# Antibody Fv mutations against a halobacterial universal stress protein

The target is a universal stress protein from Halobacteria: MAIVAAIDDSEGAATVLEEAQTLAADLEEELHAVHVLKRSELVDVLEKDVKGQDPIENYEAQQIGESIVSRALGESTLPDPTVSVRVGDPATEITAYAEKQDARYVVIGGRQRSPTGKALFGSVTQKVIFDSPAPIVSVGLE

The starting Fv, with heavy (HC) and light (LC) chains each numbered sequentially: VH: QITLKESGPTLVKPTQTLTLTCTFSGFSISDAFFSVSWIRQPPGKALEWLALIYATDKEVNNPSLKSRLTVTKDTSKNQVVLTMTNMDPVDTATYYCARRRAFEPFAYWGQGTLVTVSS VL: DIQMTQSPSSLSTSVGDRVTITCRASQGIRNSLAWYQQKPGKAPKLLIYEASTLESGVASRFSGSGSGTDFTFTISSLQPEDVATYFCQQYGEYPVTFGQGTKLEIK

The predicted pose of the binder on its target:
Amino acid sequence: MAIVAAIDDSEGAATVLEEAQTLAADLEEELHAVHVLKRSELVDVLEKDVKGQDPIENYEAQQIGESIVSRALGESTLPDPTVSVRVGDPATEITAYAEKQDARYVVIGGRQRSPTGKALFGSVTQKVIFDSPAPIVSVGLE
Amino acid sequence: QITLKESGPTLVKPTQTLTLTCTFSGFSISDAFFSVSWIRQPPGKALEWLALIYATDKEVNNPSLKSRLTVTKDTSKNQVVLTMTNMDPVDTATYYCARRRAFEPFAYWGQGTLVTVSS
Amino acid sequence: DIQMTQSPSSLSTSVGDRVTITCRASQGIRNSLAWYQQKPGKAPKLLIYEASTLESGVASRFSGSGSGTDFTFTISSLQPEDVATYFCQQYGEYPVTFGQGTKLEIK
């Protein structure tokens, strides 16, 4: 089984990844960092399904995701995660990856704003919470 | 404006090591979508792709050159460096650095530098 | 490695003529193909990528078509400034490879 952390290119990514690294180490599980390249960011570049694409396209997607995760890791002394990069809808791809890896937990960031208790999470996070095959660990972001 | 410029020696003796530098202006080589290739063209012949490097420092080399190539980055200078060992007269060519937009071919080229390998 | 074979190796034709150059890949590359123009002493200039997409700022008389292994580059009406060598290039897998070029001249 694995710990699956959903990592984006935001300031909160370092906090999410640090918490996921600690959780994976404490549970003696593998850590997978998943990054999803959104179609809206890459429409002009990645109009094609990355799976089944040319080997260069697949390799370049992986290098982009690894660069993003590397920045989020900074100078951590904990073991580096396995980095997986997917292209598509973030909630769908995170959920599919968690199922494929038989995830023990899915670690995601949450937006900590709750004027009514309803607006705690963004739309991607809400979808992952409802659709996840595994328990969710939501990391509070300030 | 994005620009690339090659610099280094124009004459190298056989067996020596060639070091070429590509200097970038108008973008950061730390961008996650960054990649740059080294490409050469012997006089009157086809272009030959040599190697590339990504933002991750992962390099991919043309296997035909039997690991004679090393590509490194110096992010503080916004430069990429090609090192090519054991130069031979057949390596005489114009050397280019060229940037790929992610998932696209080479849209940005340096002007090239002719490197002559002779005694 | 994927070999790229261009035809013809040279072509001489008149201003206003339609020019056709072909490029064949030794195995399928879908649409990961580019066309470049190179004038003497200059770096290559990207004209077309993804087999048929025109690079920004490139004249509309240039076009490309094809997929898989067989690709065509066309100049609809040759202009004097189009005298150059033209190369195809695959970028579907490493090492990326170039065609040997087609030298285009005006009669």
């Amino acid at each position: 089984m694995a710990i699956v952390a959903a990592i984006d290119d935001s300031e909160g990514a370092a906090t999410v990844l640090e918490e996921a690294q600690t959780l994976a180490a404490d549970l003696e599980e593998e850590l997978h960092a998943v990054h999803v390249l959104k179609r809206s960011e890459l429409v002009d570049v990645l109009e094609k399904d990355v799976k089944g694409q040319d080997p260069i396209e697949n390799y370049e997607a992986q290098q982009i995701g690894e660069s993003i995760v590397s920045r989020a890791l900074g100078e951590s002394t904990l073991p580096d995660p396995t980095v997986s990069v997917r292209v598509g809808d973030p909630a769908t791809e995170i959920t599919a990856y968690a199922e494929k890896q038989d995830a023990r937990y899915v670690v995601i960031g949450g937006r900590q704003r709750s004027p009514t208790g309803k607006a705690l999470f963004g739309s991607v996070t809400q979808k992952v919470i409802f659709d996840s095959p595994a328990p969710i660990v939501s990391v509070g972001l300030e | 404006q994005i620009t690339l410029k090659e610099s280094g020696p124009t004459l190298v003796k056989p067996t020596q090591t060639l070091t070429l530098t590509c200097t970038f202006s108008g973008f950061s080589i730390s961008d996650a979508f960054f990649s740059v290739s080294w490409i050469r063209q012997p006089p009157g012949k086809a272009l030959e792709w040599l190697a590339l490097i990504y933002a991750t420092d992962k390099e991919v080399n043309n296997p035909s050159l039997k690991s004679r190539l090393t590509v490194t980055k110096d992010t503080s200078k916004n430069q990429v460096v090609l090192t090519m060992t054991n130069m031979d007269p057949v390596d005489t060519a114009t050397y280019y650095c060229a940037r790929r937009r992610a998932f696209e071919p080479f849209a940005y080229w340096g002007q090239g530098t002719l490197v002559t390998v002779s005694s | 490695d994927i070999q790229m074979t261009q035809s013809p190796s040279s072509l001489s034709t008149s201003v206003g003529d339609r020019v056709t150059i072909t490029c064949r890949a030794s195995q399928g590359i879908r649409n990961s193909l580019a066309w470049y123009q190179q004038k003497p002493g200059k770096a290559p200039k990207l004209l077309i990528y993804e087999a048929s997409t025109l690079e920004s700022g490139v004249a509309s008389r240039f076009s490309g078509s094809g997929s898989g292994t067989d690709f065509t580059f066309t100049i609809s009406s040759l202009q004097p400034e189009d005298v150059a060598t033209y190369f195809c290039q695959q970028y579907g897998e490493y090492p990326v490879t170039f065609g040997q070029g087609t030298k285009l001249e005006i009669k």

All structures and binding effects here are model predictions, so experiments might show something different.

## LC R30->E

Problem: Is predicted binding enhanced by LC R30->E?

Solution: No, it is diminished. LC R30 lies against target Q53 and hydrogen-bonds to its backbone, while the glutamate cannot be placed reliably. Losing a hydrogen-bond donor and adding negative charge near target D54 may both hurt. The starting design remains the parent.

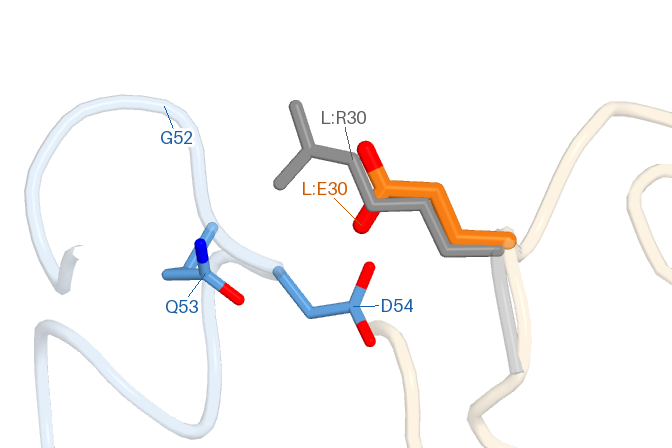
LC R30->E overlaid on the parent's pose near target Q53 and D54, with the old side chain gray, the new one orange and target residues blue. Dashes in these pictures mark polar contacts in a single prediction; the text goes by what most predictions agree on, which may be fewer bonds.

## HC Y54->N + LC R30->L

Problem: What would you expect from HC Y54->N + LC R30->L?

Solution: Expect much weaker binding, so the parent stays. HC Y54 rests against target Y59, E60 and Q63 and hydrogen-bonds to E60. Neither replacement has a dependable modelled position, but asparagine lacks the ring's broad surface, and leucine's side chain cannot hydrogen-bond to target Q53.

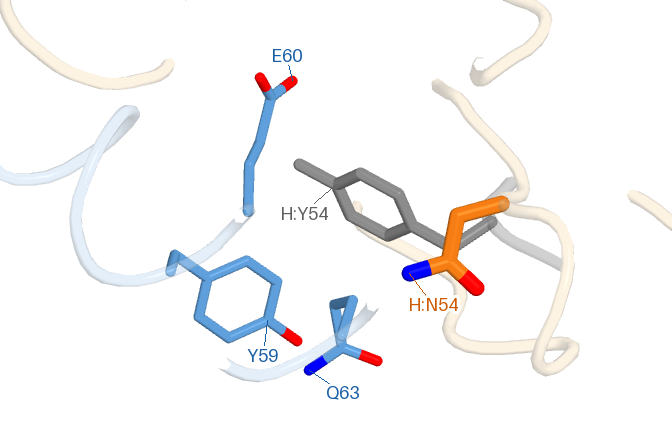
HC Y54->N overlaid on the parent's pose, with target Y59, E60 and Q63.

## HC Y54->L + HC A102->R

Problem: Does HC Y54->L + HC A102->R hold onto the target as well as the parent?

Solution: No, it is predicted to hold on far less well and is dropped. Leucine gives up the tyrosine's ring and hydroxyl. HC A102 only grazes target V45, E60 and I64, where arginine might be too bulky, though the new geometry is uncertain.

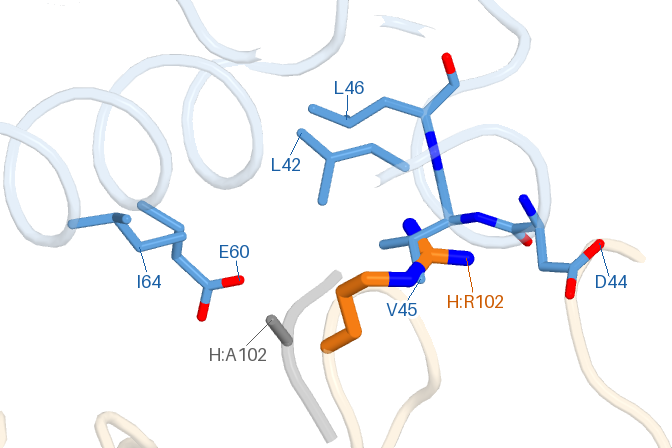
HC A102->R overlaid on the parent's pose, with target V45, E60 and I64.

## HC Y54->E

Problem: State whether HC Y54->E is favourable or unfavourable for binding.

Solution: Strongly unfavourable in the prediction, so the parent stands. This lone mutation shows that the position matters in its own right. No reliable pose emerges, but glutamate probably sacrifices the aromatic packing and repels target E60, the tyrosine's hydrogen-bond partner.

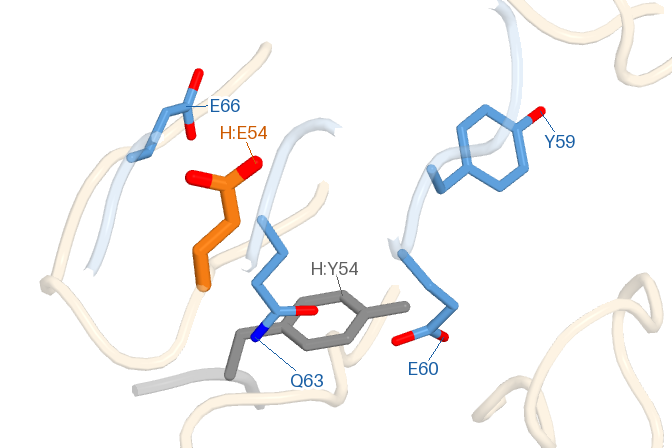
HC Y54->E with target Y59, E60, Q63 and E66.

## HC V60->I + LC R30->W

Problem: Does HC V60->I + LC R30->W enhance binding?

Solution: No, computed binding is diminished, and neither mutation is kept. Isoleucine adds bulk where HC V60 meets target Y59, and tryptophan may not reproduce the bond from LC R30 to target Q53. With both placements uncertain, the cause stays open.

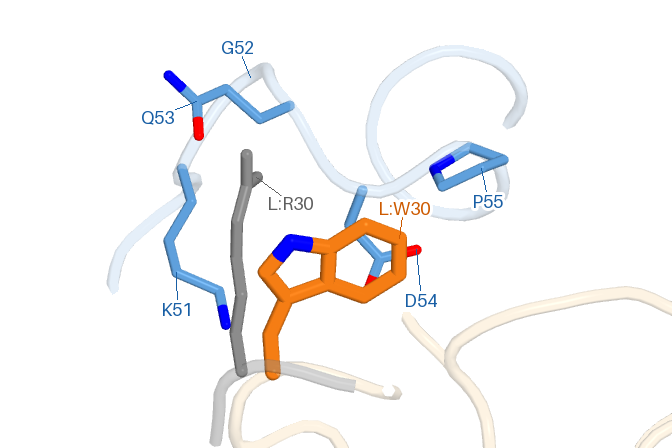
LC R30->W beside target K51 through P55.

## HC Y54->A + HC F103->Y

Problem: What would you expect if HC Y54->A + HC F103->Y were applied?

Solution: Expect far weaker binding, leaving the parent in place. Alanine removes most of the side chain that meets target Y59, E60 and Q63. HC F103 nestles among target V45, L46, E57, E60, A61 and I64, a partly hydrophobic site where an added hydroxyl could be costly to bury. The model offers no trustworthy pose to check this.

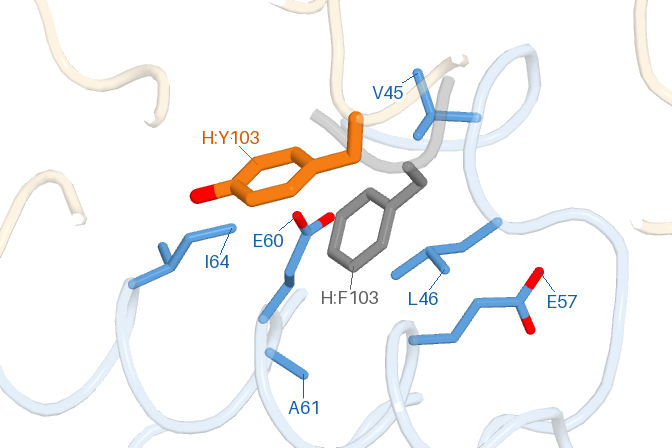
HC F103->Y overlaid on the parent's pose, with target V45, L46, E60 and I64.

## HC Y54->F + LC S32->Y

Problem: With HC Y54->F + LC S32->Y, does the binder hold on as well as before?

Solution: No, it holds on less well in the model and is set aside. Phenylalanine keeps the ring but lacks the hydroxyl that bonds to target E60, while tyrosine replaces a small serine bonded to target D54. The new contacts are uncertain, but the loss is milder than in the preceding HC Y54 designs, suggesting that the ring itself has value.

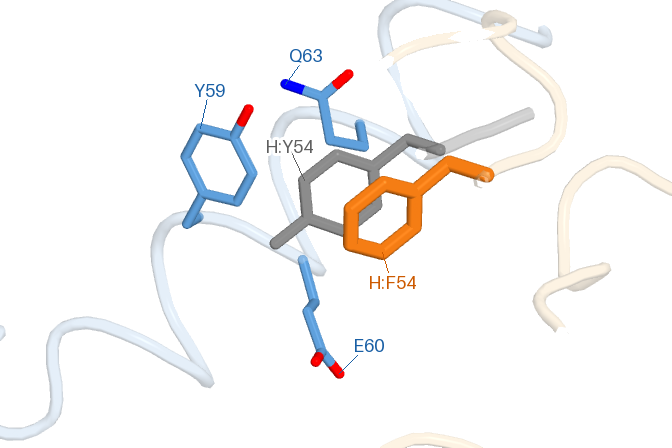
HC Y54->F with target Y59, E60 and Q63.

## LC R30->H + LC Y94->F

Problem: State whether LC R30->H + LC Y94->F is favourable or unfavourable.

Solution: Favourable for predicted binding, and this design becomes the parent. LC H30 trades arginine's bond to the target Q53 backbone for one to D54 and lies against both residues. LC F94 keeps its contact with target I56 and adds Y59, both suitable partners for a nonpolar ring. Elsewhere, HC A102 settles against target E60, HC T56 loses its packing with target Q63, and LC N31 loses its bond to target K48. Either mutation could supply the gain.

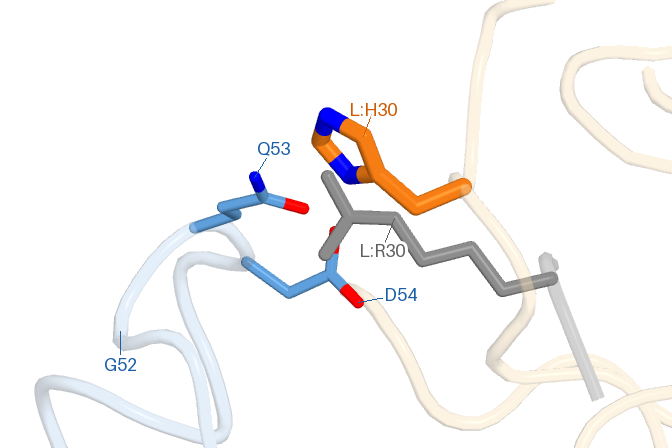
LC R30->H with target G52, Q53 and D54.

## HC Y54->L + HC F103->Y

Problem: Is binding enhanced by HC Y54->L + HC F103->Y?

Solution: No, predicted binding is greatly diminished, and the parent is retained. Both original residues touch and hydrogen-bond to target E60, HC F103 through its backbone. Changing both plausibly disturbs the fit around that helix, although neither new side chain can be located with confidence.

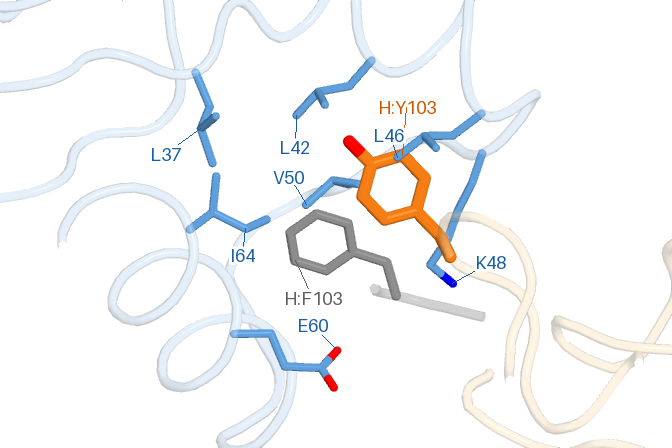
HC F103->Y overlaid on the parent's pose, with target L42, K48, V50, E60 and I64.

## HC A55->H + LC G92->V

Problem: What would you expect of HC A55->H + LC G92->V?

Solution: Expect much weaker binding, so the pair is discarded. HC A55 brushes target S67, whereas histidine finds no lasting partner. LC V92 keeps glycine's backbone bond to target I56 and adds contact with D54. However, HC S30 loses its backbone bond to target R71, and HC T56 no longer rests on target E66 and S67. The added bulk may shift the heavy chain along this helix.

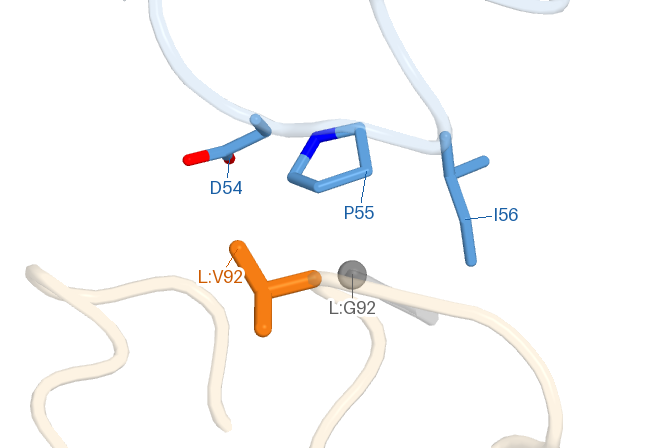
LC G92->V with target D54, P55 and I56.

## HC E104->L

Problem: Does the HC E104->L design hold on as well as the parent?

Solution: No, its predicted hold is far weaker, and the parent stays. HC E104 has no persistent target contact in this parent, and the leucine's position is unresolved. The contacts do not explain the loss.

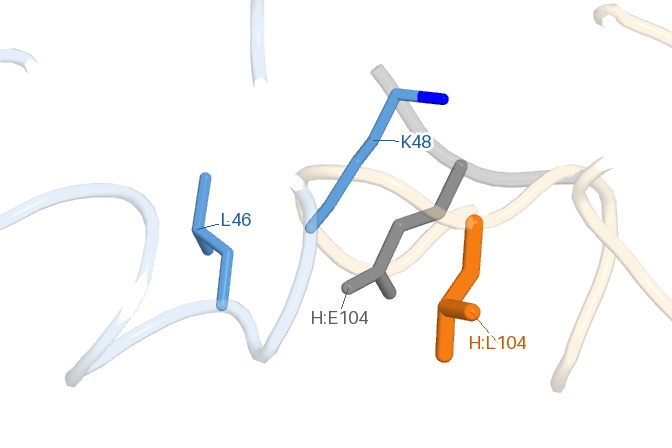
HC E104->L overlaid on the parent's pose, with target L46 and K48.

## LC E50->W + LC G92->M

Problem: State whether LC E50->W + LC G92->M is favourable or unfavourable.

Solution: Strongly unfavourable, as computed, and neither is carried forward. LC E50 has no steady partner on the target, while LC G92 bonds backbone to backbone with target I56. Both replacements are larger and might crowd the interface, but no dependable pose confirms it.

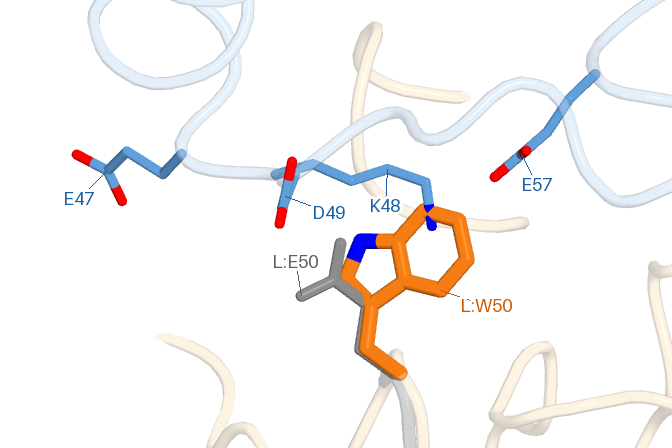
LC E50->W overlaid on the parent's pose, with target E47, K48, D49 and E57.

## LC S32->Y + LC Y91->W

Problem: Is binding enhanced by LC S32->Y + LC Y91->W?

Solution: No, modelled binding is diminished, so the parent is unchanged. LC Y32 preserves serine's hydrogen bond to target D54 and adds a bond and packing with E57. LC W91 skims target I56, as the tyrosine does, and also K48. HC T56 regains packing with target Q63. These added contacts leave the decline unexplained.

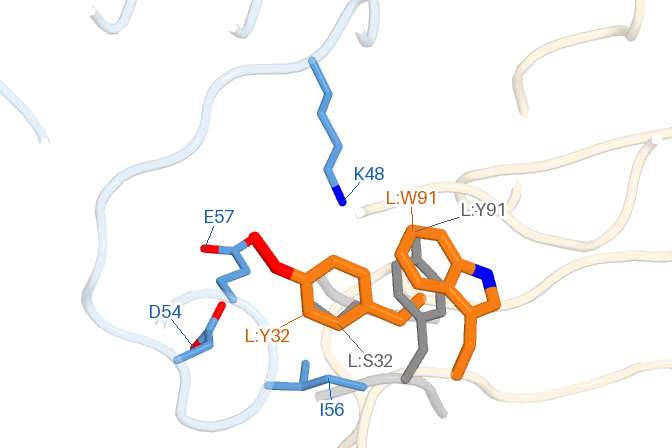
LC S32->Y + LC Y91->W with target K48, D54, I56 and E57.

## HC S30->F + HC A32->P

Problem: What would you expect if HC S30->F + HC A32->P were applied?

Solution: Expect stronger binding, probably; this is the new parent. HC F30 keeps the bond to target R71, which uses the binder's backbone. HC P32 sits against target I68, whereas the parent's alanine meets I64, and HC T56 recovers its packing with target Q63. Proline may stiffen the loop while offering a nonpolar surface to the helix, but its effect cannot be separated from the phenylalanine's.

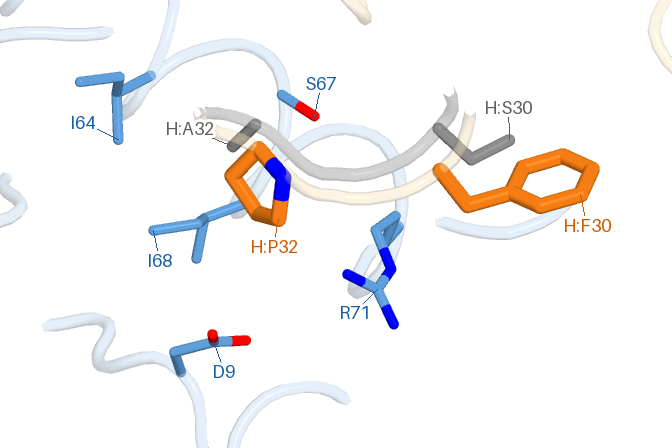
HC S30->F + HC A32->P with target I64, S67, I68 and R71.

## HC E104->L on the new parent

Problem: Does this parent hold on just as well once it carries HC E104->L?

Solution: Yes, and even better in the prediction, so the mutation is kept. Here HC E104 already touches target L46. Leucine retains that contact and adds K48, plausibly matching their hydrocarbon surfaces better than a carboxylate does. The gain comes despite losing the HC F30 bond to target R71, the HC F33 contact with target L42 and the HC A102 contact with target E60. The same mutation fares badly without HC S30->F + HC A32->P, so that pair may reposition the interface to accommodate leucine.

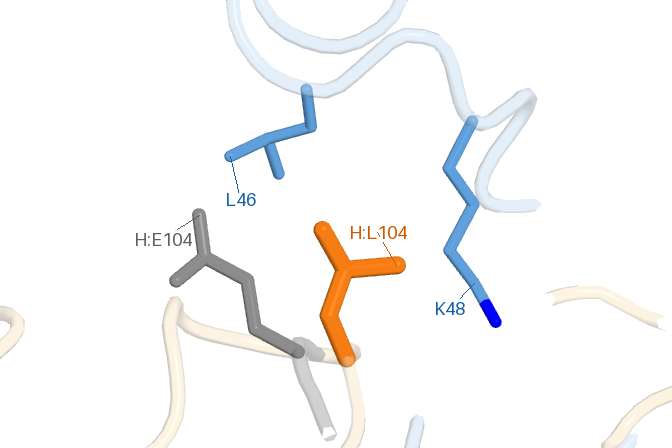
HC E104->L with target L46 and K48.

## What the target wants from a binder

The best design carries HC S30->F + HC A32->P + HC E104->L + LC R30->H + LC Y94->F and is predicted to bind far better than the start: VH: QITLKESGPTLVKPTQTLTLTCTFSGFSIFDPFFSVSWIRQPPGKALEWLALIYATDKEVNNPSLKSRLTVTKDTSKNQVVLTMTNMDPVDTATYYCARRRAFLPFAYWGQGTLVTVSS VL: DIQMTQSPSSLSTSVGDRVTITCRASQGIHNSLAWYQQKPGKAPKLLIYEASTLESGVASRFSGSGSGTDFTFTISSLQPEDVATYFCQQYGEFPVTFGQGTKLEIK

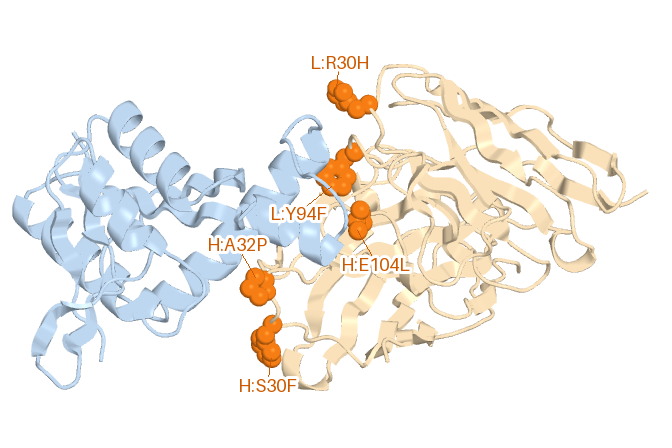
The final complex, with the target pale blue, the binder pale orange and side chains that differ from the start as orange spheres.

The predictions favour an interface centred on target E60, which hydrogen-bonds to HC Y54 and the HC F103 backbone and forms a salt bridge with HC R100. Around it they favour nonpolar side chains: HC F33 and HC F103 on target I64, HC P32 on target I68, and LC F94 on target I56 and Y59. HC L104 suits target L46 and K48, but is favoured only in the design with HC F30 and HC P32.

The light chain adds polar contacts. LC H30 and LC S32 hydrogen-bond to target D54, LC E50 forms a salt bridge with target K48, and the LC G92 backbone pairs with that of target I56.

Above all, the predictions argue against replacing HC Y54, and they also disfavour glutamate at LC position 30. Tyrosine at HC 103 or LC 32 and larger residues at LC 92 look risky too, though each appears only alongside another mutation.